Side-chain changes in a minibinder for a Saccharibacillus metal uptake regulator

The surface covered by the binder was mostly helical, with hydrophobic side chains lying among charged ones. It belonged to the Fe2+/Zn2+ uptake regulation protein of Saccharibacillus, and the binder was a miniprotein of 93 residues. However plausible they seem, the structures and binding effects described here were computed, not measured.

Target sequence: MISVEEQLKSMKQQMISKGYKSTIQREATMRVLLEHERDHMSAEDVYMRVKTRFPEIGLATVYRTLELLTELHLVEKMNFGDGVARFDLRSEDHEHMHHHMICSICGEVEEIQDDWLSELEQRVKREYGFNVSDHRLDFIGTFSSCKHGDCHRHRENAS

Starting binder: GRRELLEFFTELFAEQLKKKYKKEGLDIEVTEEDKREILEIFKKMTRDDIYRAFAVYDPDSENGPKYPEYYKRKMDPELAERIKAVVERIVNR

Predicted structure:
């Protein structure tokens, strides 16, 4: 098991090896990503968490860092159909969860911890001779707390 | 909600402008009318273009890997012109 500090050191070394400085601001952004794995955060989500520890940081600094990390393939930039980019660390061992629920009202994304498609993948391999290397299953809908254009999940966290 | 988020971006952008121009020796004022204009522009922007506007007017742009011109070129040109016009009016007041 690799600690956050060990993973941070690895990310910093990879950035430095590509010719980029590991500033304290970039380190702060990387730390938030490491501490909030699987949270599918937007740039402003990351910014608000970094700002609690580093009040002087700007949104632009966070955004530019996320872009850089994406270009370096240390972070995956995802869009779940709502037009808002979300950022997660790339896993070298490809143990990403493949199932998400996306609220069509507020854009909240939650991961389903189980891989429900293993049997389907086996069937695809058998019936079509296709070796499945990866899949993703997203459910588009609304959480029970989000009805008729009103989503209490977002209000609980944002107000 | 989305309106509250855009208002948050607007206030944050106004604060960023004050910091940027303070570093250049200017004490600018961003009025409530100015903020209303910025908000109306942000309502028409994609989220990425809002982030790019922050990058263009970043007081710490020399610390980034890309120059402001890079971000300006990626924005919707009409909206980039509108936000530029508002900022220039604020600065030249």

Each variant was made from, and compared with, the best design so far, called the reference. All changes were in the binder.

The first change was Phe9Leu, in helix 1, where the phenylalanine lay against target Glu44 and Leu59. Predicted binding was reduced. The leucine only grazed target Leu59, which suggested that the smaller side chain could not cover the surface spanned by the ring.

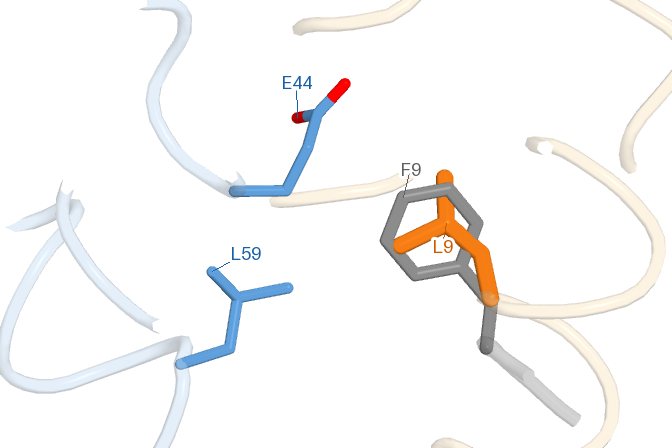
Phe9Leu beside target Glu44 and Leu59, with the old side chain gray, the new one orange and target residues blue. Only one of the repeated predictions is pictured each time, with dashes for its possible hydrogen bonds; the text follows the consensus of the predictions, so the two can differ.

Leu12Trp, a turn further along the helix, replaced a leucine that nestled against target Tyr47 and Leu59. This greatly reduced predicted binding, and the variant could not be placed reliably on the target. The bulky indole ring may have needed more room than the site offered.

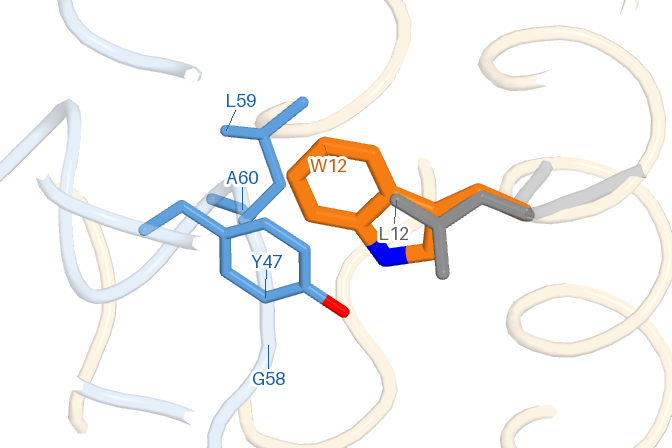
Leu12Trp, overlaid on the reference pose, with target Tyr47, Gly58, Leu59 and Ala60.

In helix 4, Tyr71Arg exchanged a ring that rested on target Tyr63 and Arg64 for a positively charged side chain. Predicted binding was sharply reduced, and no dependable bound arrangement emerged. Lost aromatic packing and repulsion from target Arg64 were both plausible causes.

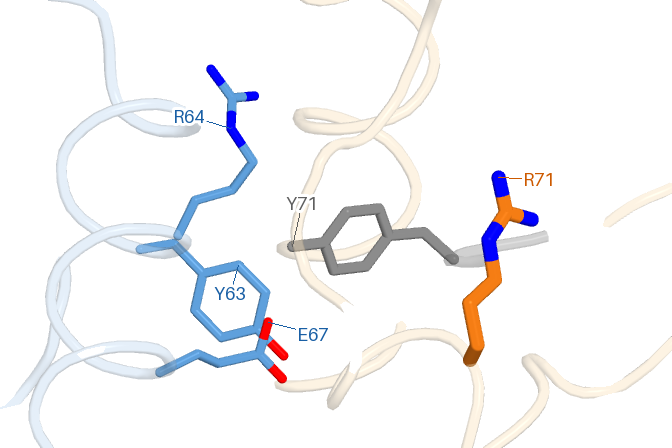
Tyr71Arg, overlaid on the reference pose, with target Tyr63, Arg64 and Glu67.

Arg47Leu and Tyr51Asp were made together in helix 3. The arginine formed a salt bridge with target Glu44 and touched target Val84, while the tyrosine hydrogen-bonded to the same glutamate and packed against target Ala43 and Tyr63. The pair reduced predicted binding severely and left the binder's position uncertain. Removing these partners of target Glu44 while adding a negative charge nearby was probably costly, though neither change was tested alone.

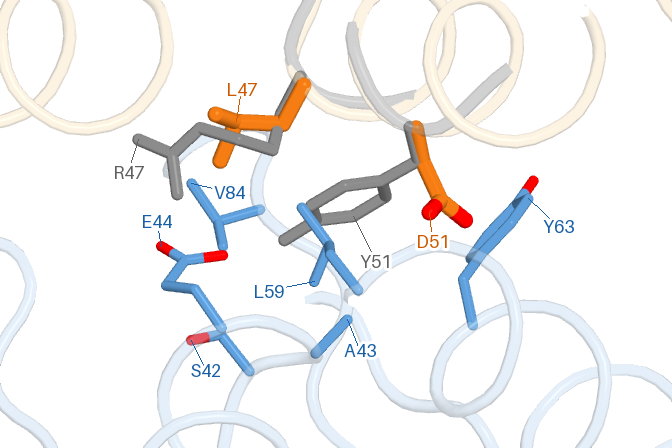
Arg47Leu and Tyr51Asp in the reference pose, near target Ala43, Glu44, Tyr63 and Val84.

Gly1Ser altered the binder's amino terminus, which had no lasting contact with the target. Predicted binding was improved, and this variant became the reference. The serine made no persistent contact either, so the interface did not explain the gain.

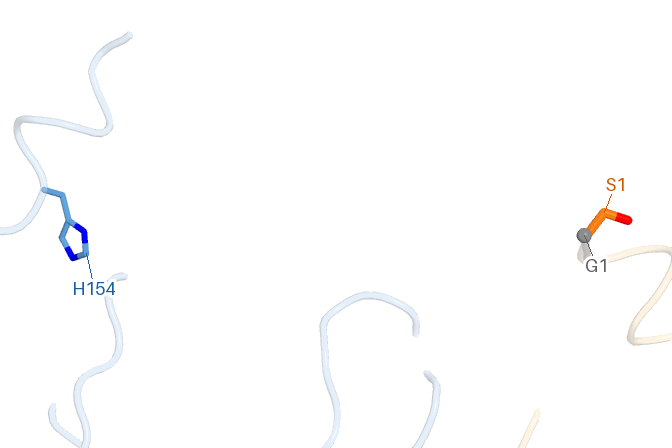
Gly1Ser, shown with target His154.

Tyr21Phe removed a hydroxyl group from a helix 1 residue that did not consistently touch the target. Predicted binding was essentially unchanged. The phenylalanine also stayed out of the interface, where the hydroxyl apparently had little role, and the reference kept its tyrosine.

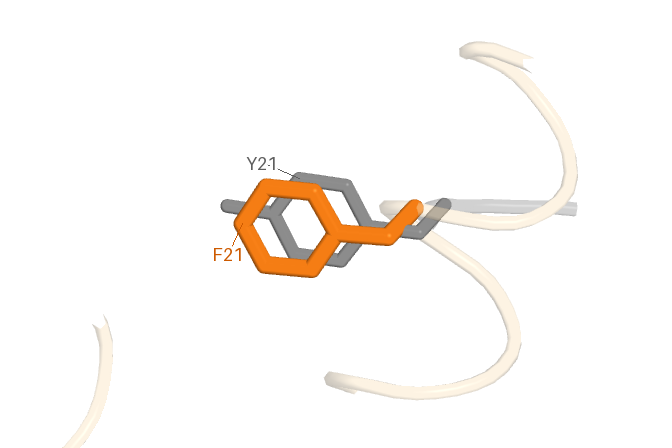
Tyr21Phe, with no target residue near enough to be drawn.

The next variant combined Leu12Ile, at the contact with target Tyr47 and Leu59, with Asp48Ala, which removed a salt bridge from helix 3 to target Lys77. Predicted binding was greatly reduced, with no well-defined complex. Isoleucine branches closer to the backbone than leucine and may have fitted poorly, but the missing salt bridge could equally have been responsible.

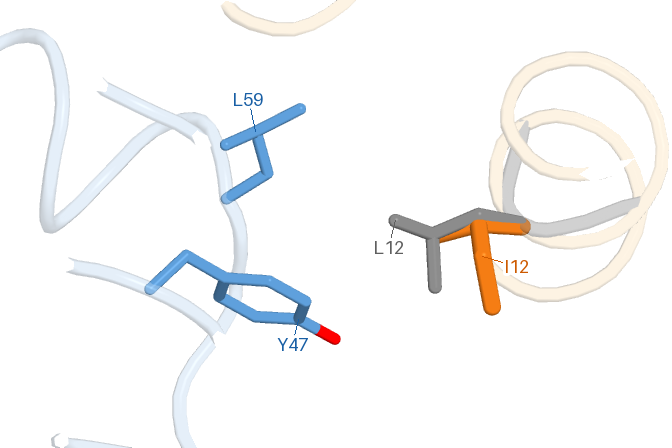
Leu12Ile, superimposed on the reference pose, with target Tyr47 and Leu59.

Phe8Arg was paired with Lys66Arg. The phenylalanine, in helix 1, leaned on target Met48, and the lysine, in a loop, formed a salt bridge with target Glu71. A large reduction in predicted binding followed, and the new contacts could not be established. Since Lys66Arg preserved the charge, replacing a hydrophobic ring with arginine seemed the likelier cause, although the two effects were not separated.

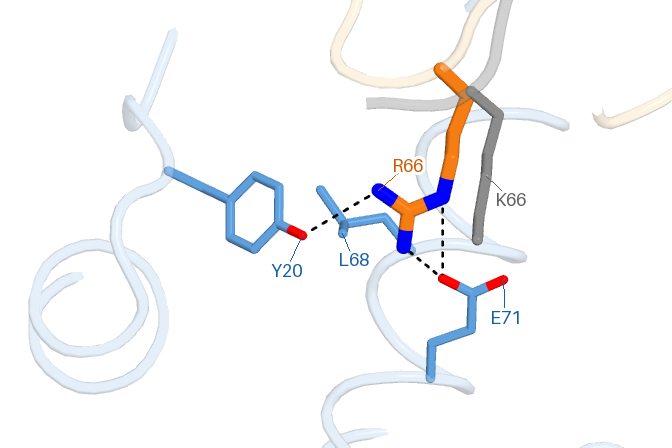
Lys66Arg with target Tyr20, Leu68 and Glu71.

Asp48Trp put a large aromatic group in place of the aspartate that paired with target Lys77. On its own, this change strongly reduced predicted binding and gave no trustworthy placement. The position appeared to need its negative charge, a less bulky side chain, or both.

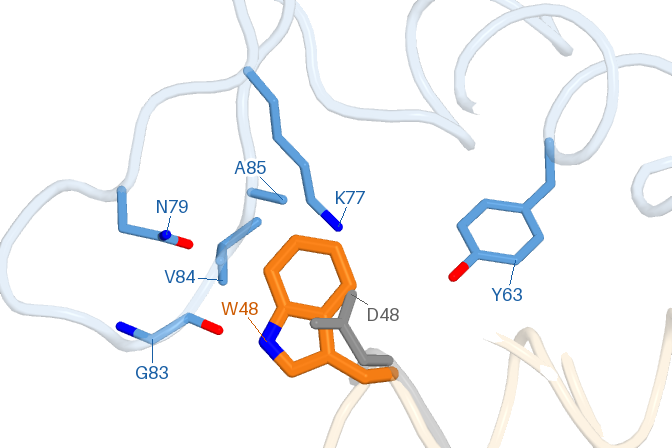
Asp48Trp in the reference pose, among target Tyr63, Lys77, Asn79 and Val84.

Leu12Phe and Ala55Ser changed the leucine beside target Tyr47 and Leu59 and a helix 3 alanine that just brushed target Ala60 and Arg64. Predicted binding was much reduced, and the bound geometry was unresolved. Every variant that replaced binder Leu12 had now fared badly, consistent with a site suited to leucine's shape, although the polar serine might also have contributed here.

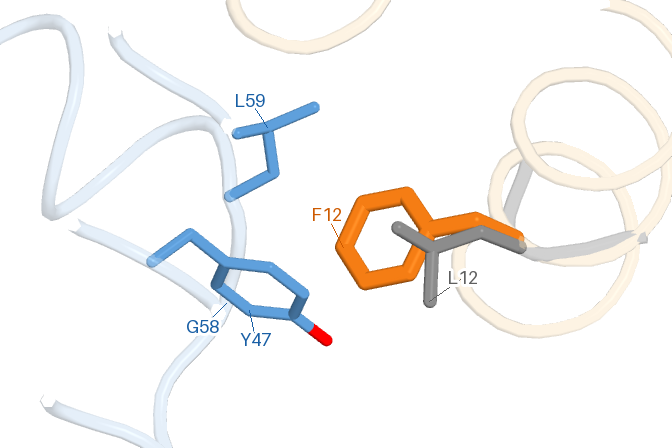
Leu12Phe, overlaid on the reference pose, with target Tyr47, Gly58 and Leu59.

Lys22Gly and Asp48Glu changed a helix 1 lysine with no regular target contact and the aspartate that bridged to target Lys77. Together they improved predicted binding, and both were carried forward. The glycine remained outside the interface. The glutamate kept the salt bridge and also packed against and hydrogen-bonded to target Tyr63, despite approaching the like charge of target Glu67. Its extra methylene group probably supplied useful reach while preserving the charge, but a contribution from Lys22Gly could not be excluded.

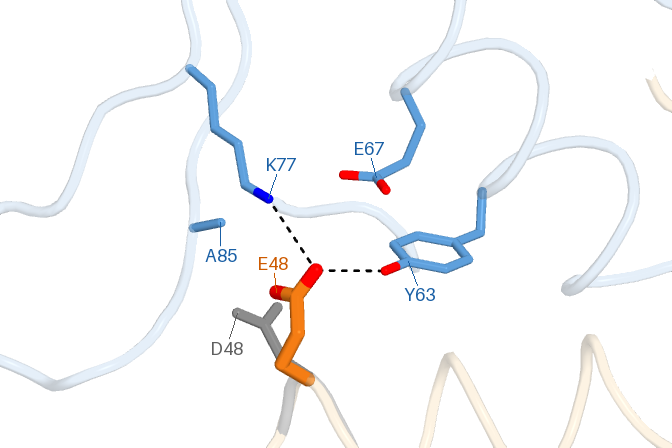
Asp48Glu with target Tyr63, Glu67, Lys77 and Ala85.

Asp60His altered a loop residue joined to target Arg64 by a backbone hydrogen bond. Predicted binding was heavily reduced, and the binder had no reliable position. The aspartate may have held the loop in shape or complemented the arginine's charge, neither of which a mostly neutral histidine would necessarily do.

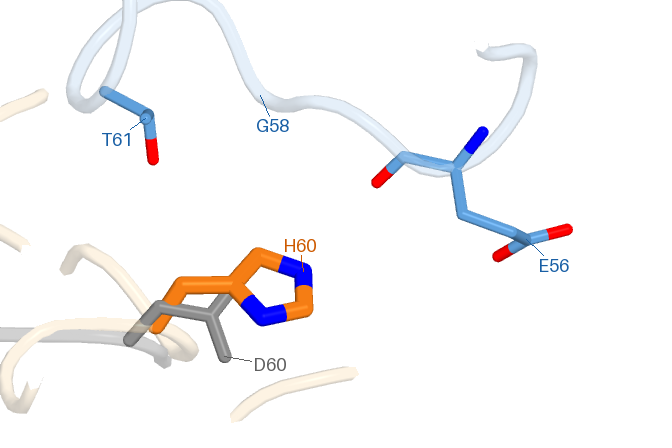
Asp60His, superimposed on the reference pose, with target Glu56, Gly58 and Thr61.

Phe8Tyr added a hydroxyl to the ring touching target Met48, while Phe54Lys, in the same variant, replaced a helix 3 ring lying over target Leu59 and Ala60. The combination greatly reduced predicted binding and yielded no convincing complex. A charged lysine would be poorly suited to that nonpolar patch, though the tyrosine's share of the loss was unknown.

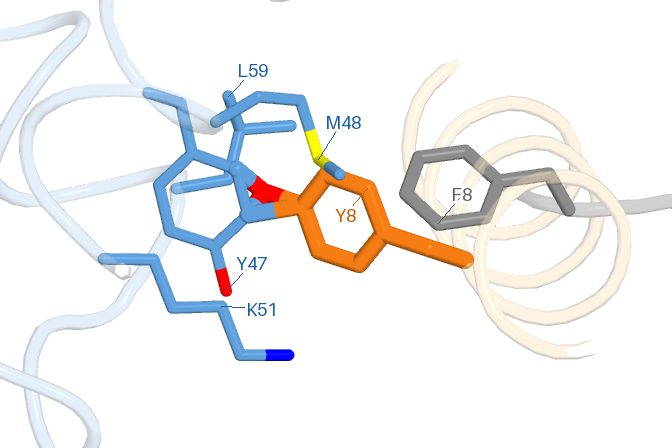
Phe8Tyr with target Tyr47, Met48, Lys51 and Leu59.

Phe8Tyr was then combined with Phe9Asp, altering the ring on target Met48 and its neighbor on target Glu44 and Leu59. Predicted binding was again greatly reduced, with no contacts that could be trusted. The aspartate probably gave up the ring's packing, as leucine had at that position, and may also have repelled target Glu44. Because Phe8Tyr never appeared alone, its own effect remained open.

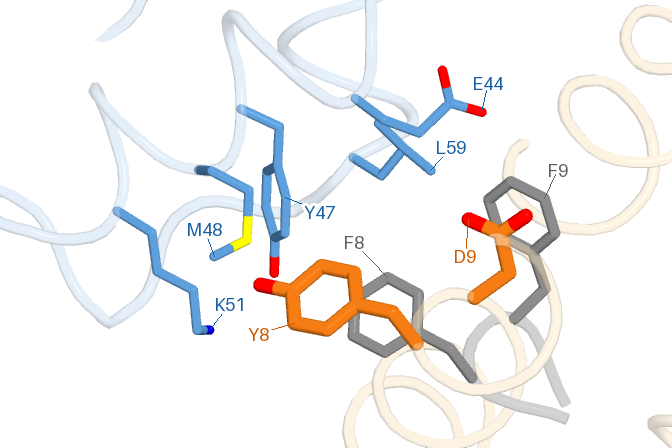
Phe8Tyr and Phe9Asp with target Glu44, Tyr47, Met48 and Leu59.

Leu5Thr and Ala55Val changed residues that made only glancing contact, the helix 1 leucine with target Glu44 and the alanine with target Ala60, Tyr63 and Arg64. Predicted binding was improved, and the reference took on both changes. The threonine still only skimmed the glutamate, whereas the valine packed against the residues that alanine had scarcely reached. Binder Asp58 lost its packing on target Arg64 but kept their salt bridge. Better filling of space by valine was the likely benefit, although it was not isolated from Leu5Thr.

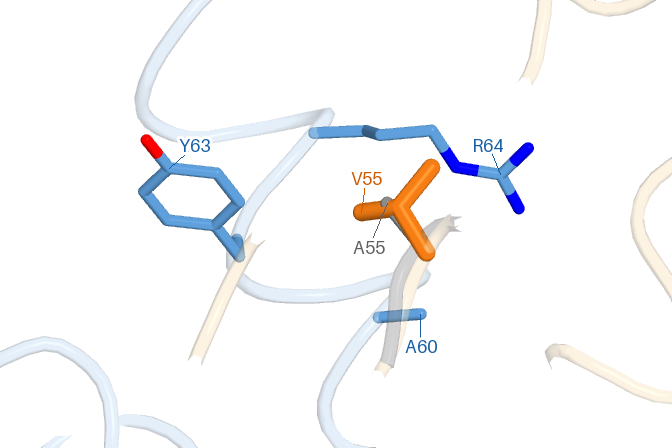
Ala55Val with target Ala60, Tyr63 and Arg64.

Tyr51Arg and Tyr71Asn were introduced together. The first tyrosine lay against target Ala43, Glu44 and Tyr63 and hydrogen-bonded to the glutamate, and the second covered target Tyr63 and Arg64. Predicted binding was reduced by a wide margin, and no clear binding mode remained. As in the earlier variants at these positions, polar replacements seemed unable to stand in for the rings.

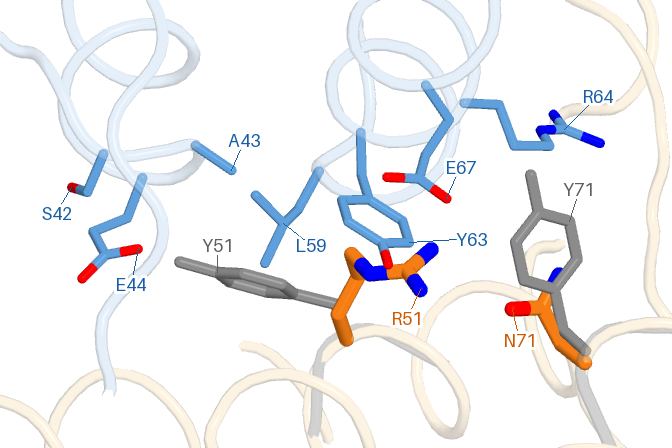
Tyr51Arg and Tyr71Asn in the reference pose, near target Ala43, Glu44, Tyr63 and Arg64.

Asn63Phe changed a binder loop residue that had no sustained contact with the target. Predicted binding was greatly reduced, and the variant could not be positioned with confidence. The contacts offered no explanation, although a disturbed loop conformation was one possibility.

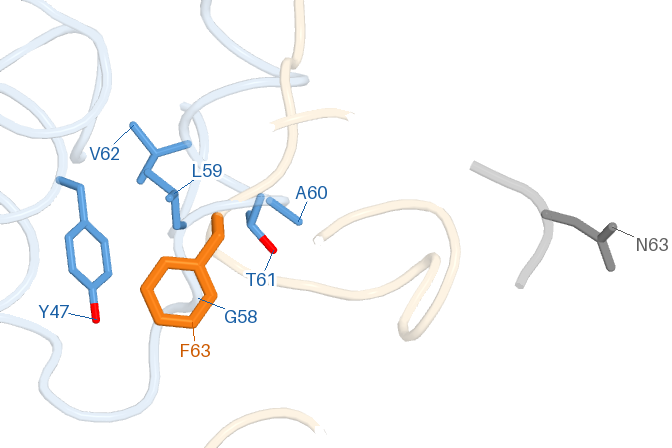
Asn63Phe, overlaid on the reference pose, with target Tyr47, Leu59, Ala60 and Thr61.

The best design therefore carried Gly1Ser, Leu5Thr, Lys22Gly, Asp48Glu and Ala55Val. Its predicted binding was greatly improved over the start, and its interface was modelled with confidence.

Final binder: SRRETLEFFTELFAEQLKKKYGKEGLDIEVTEEDKREILEIFKKMTREDIYRAFVVYDPDSENGPKYPEYYKRKMDPELAERIKAVVERIVNR

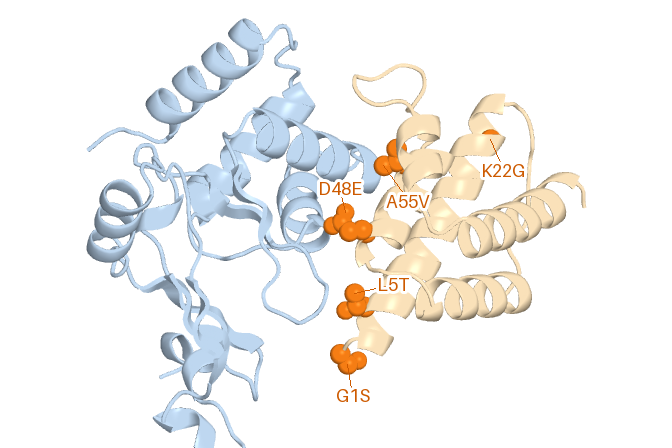
The final complex, with the target pale blue, the binder pale orange and side chains that differ from the start as orange spheres.

Overall, the predictions favored a binder that covered the target's helices with well-fitted hydrophobic side chains. In binder helix 1, this meant rings at positions 8 and 9 and leucine at 12, over target Glu44, Tyr47, Met48 and Leu59. Binder Tyr51, Phe54 and Tyr71 extended the aromatic cover toward target Tyr63 and Arg64, with a small branched valine at 55 filling in beside them. Around this packing, the favored design paired binder Lys19, Arg47, Glu48, Asp58 and Lys66 with target Glu56, Glu44, Lys77, Arg64 and Glu71, respectively.

The predictions argued against trading interface rings for smaller or charged groups, putting bulky rings at binder positions 12 or 48, and disturbing the binder's loop residues Asp60 and Asn63. Several of these preferences rested on paired changes. Where predicted gains came with new contacts, the side chain had kept its chemical character and grown only slightly.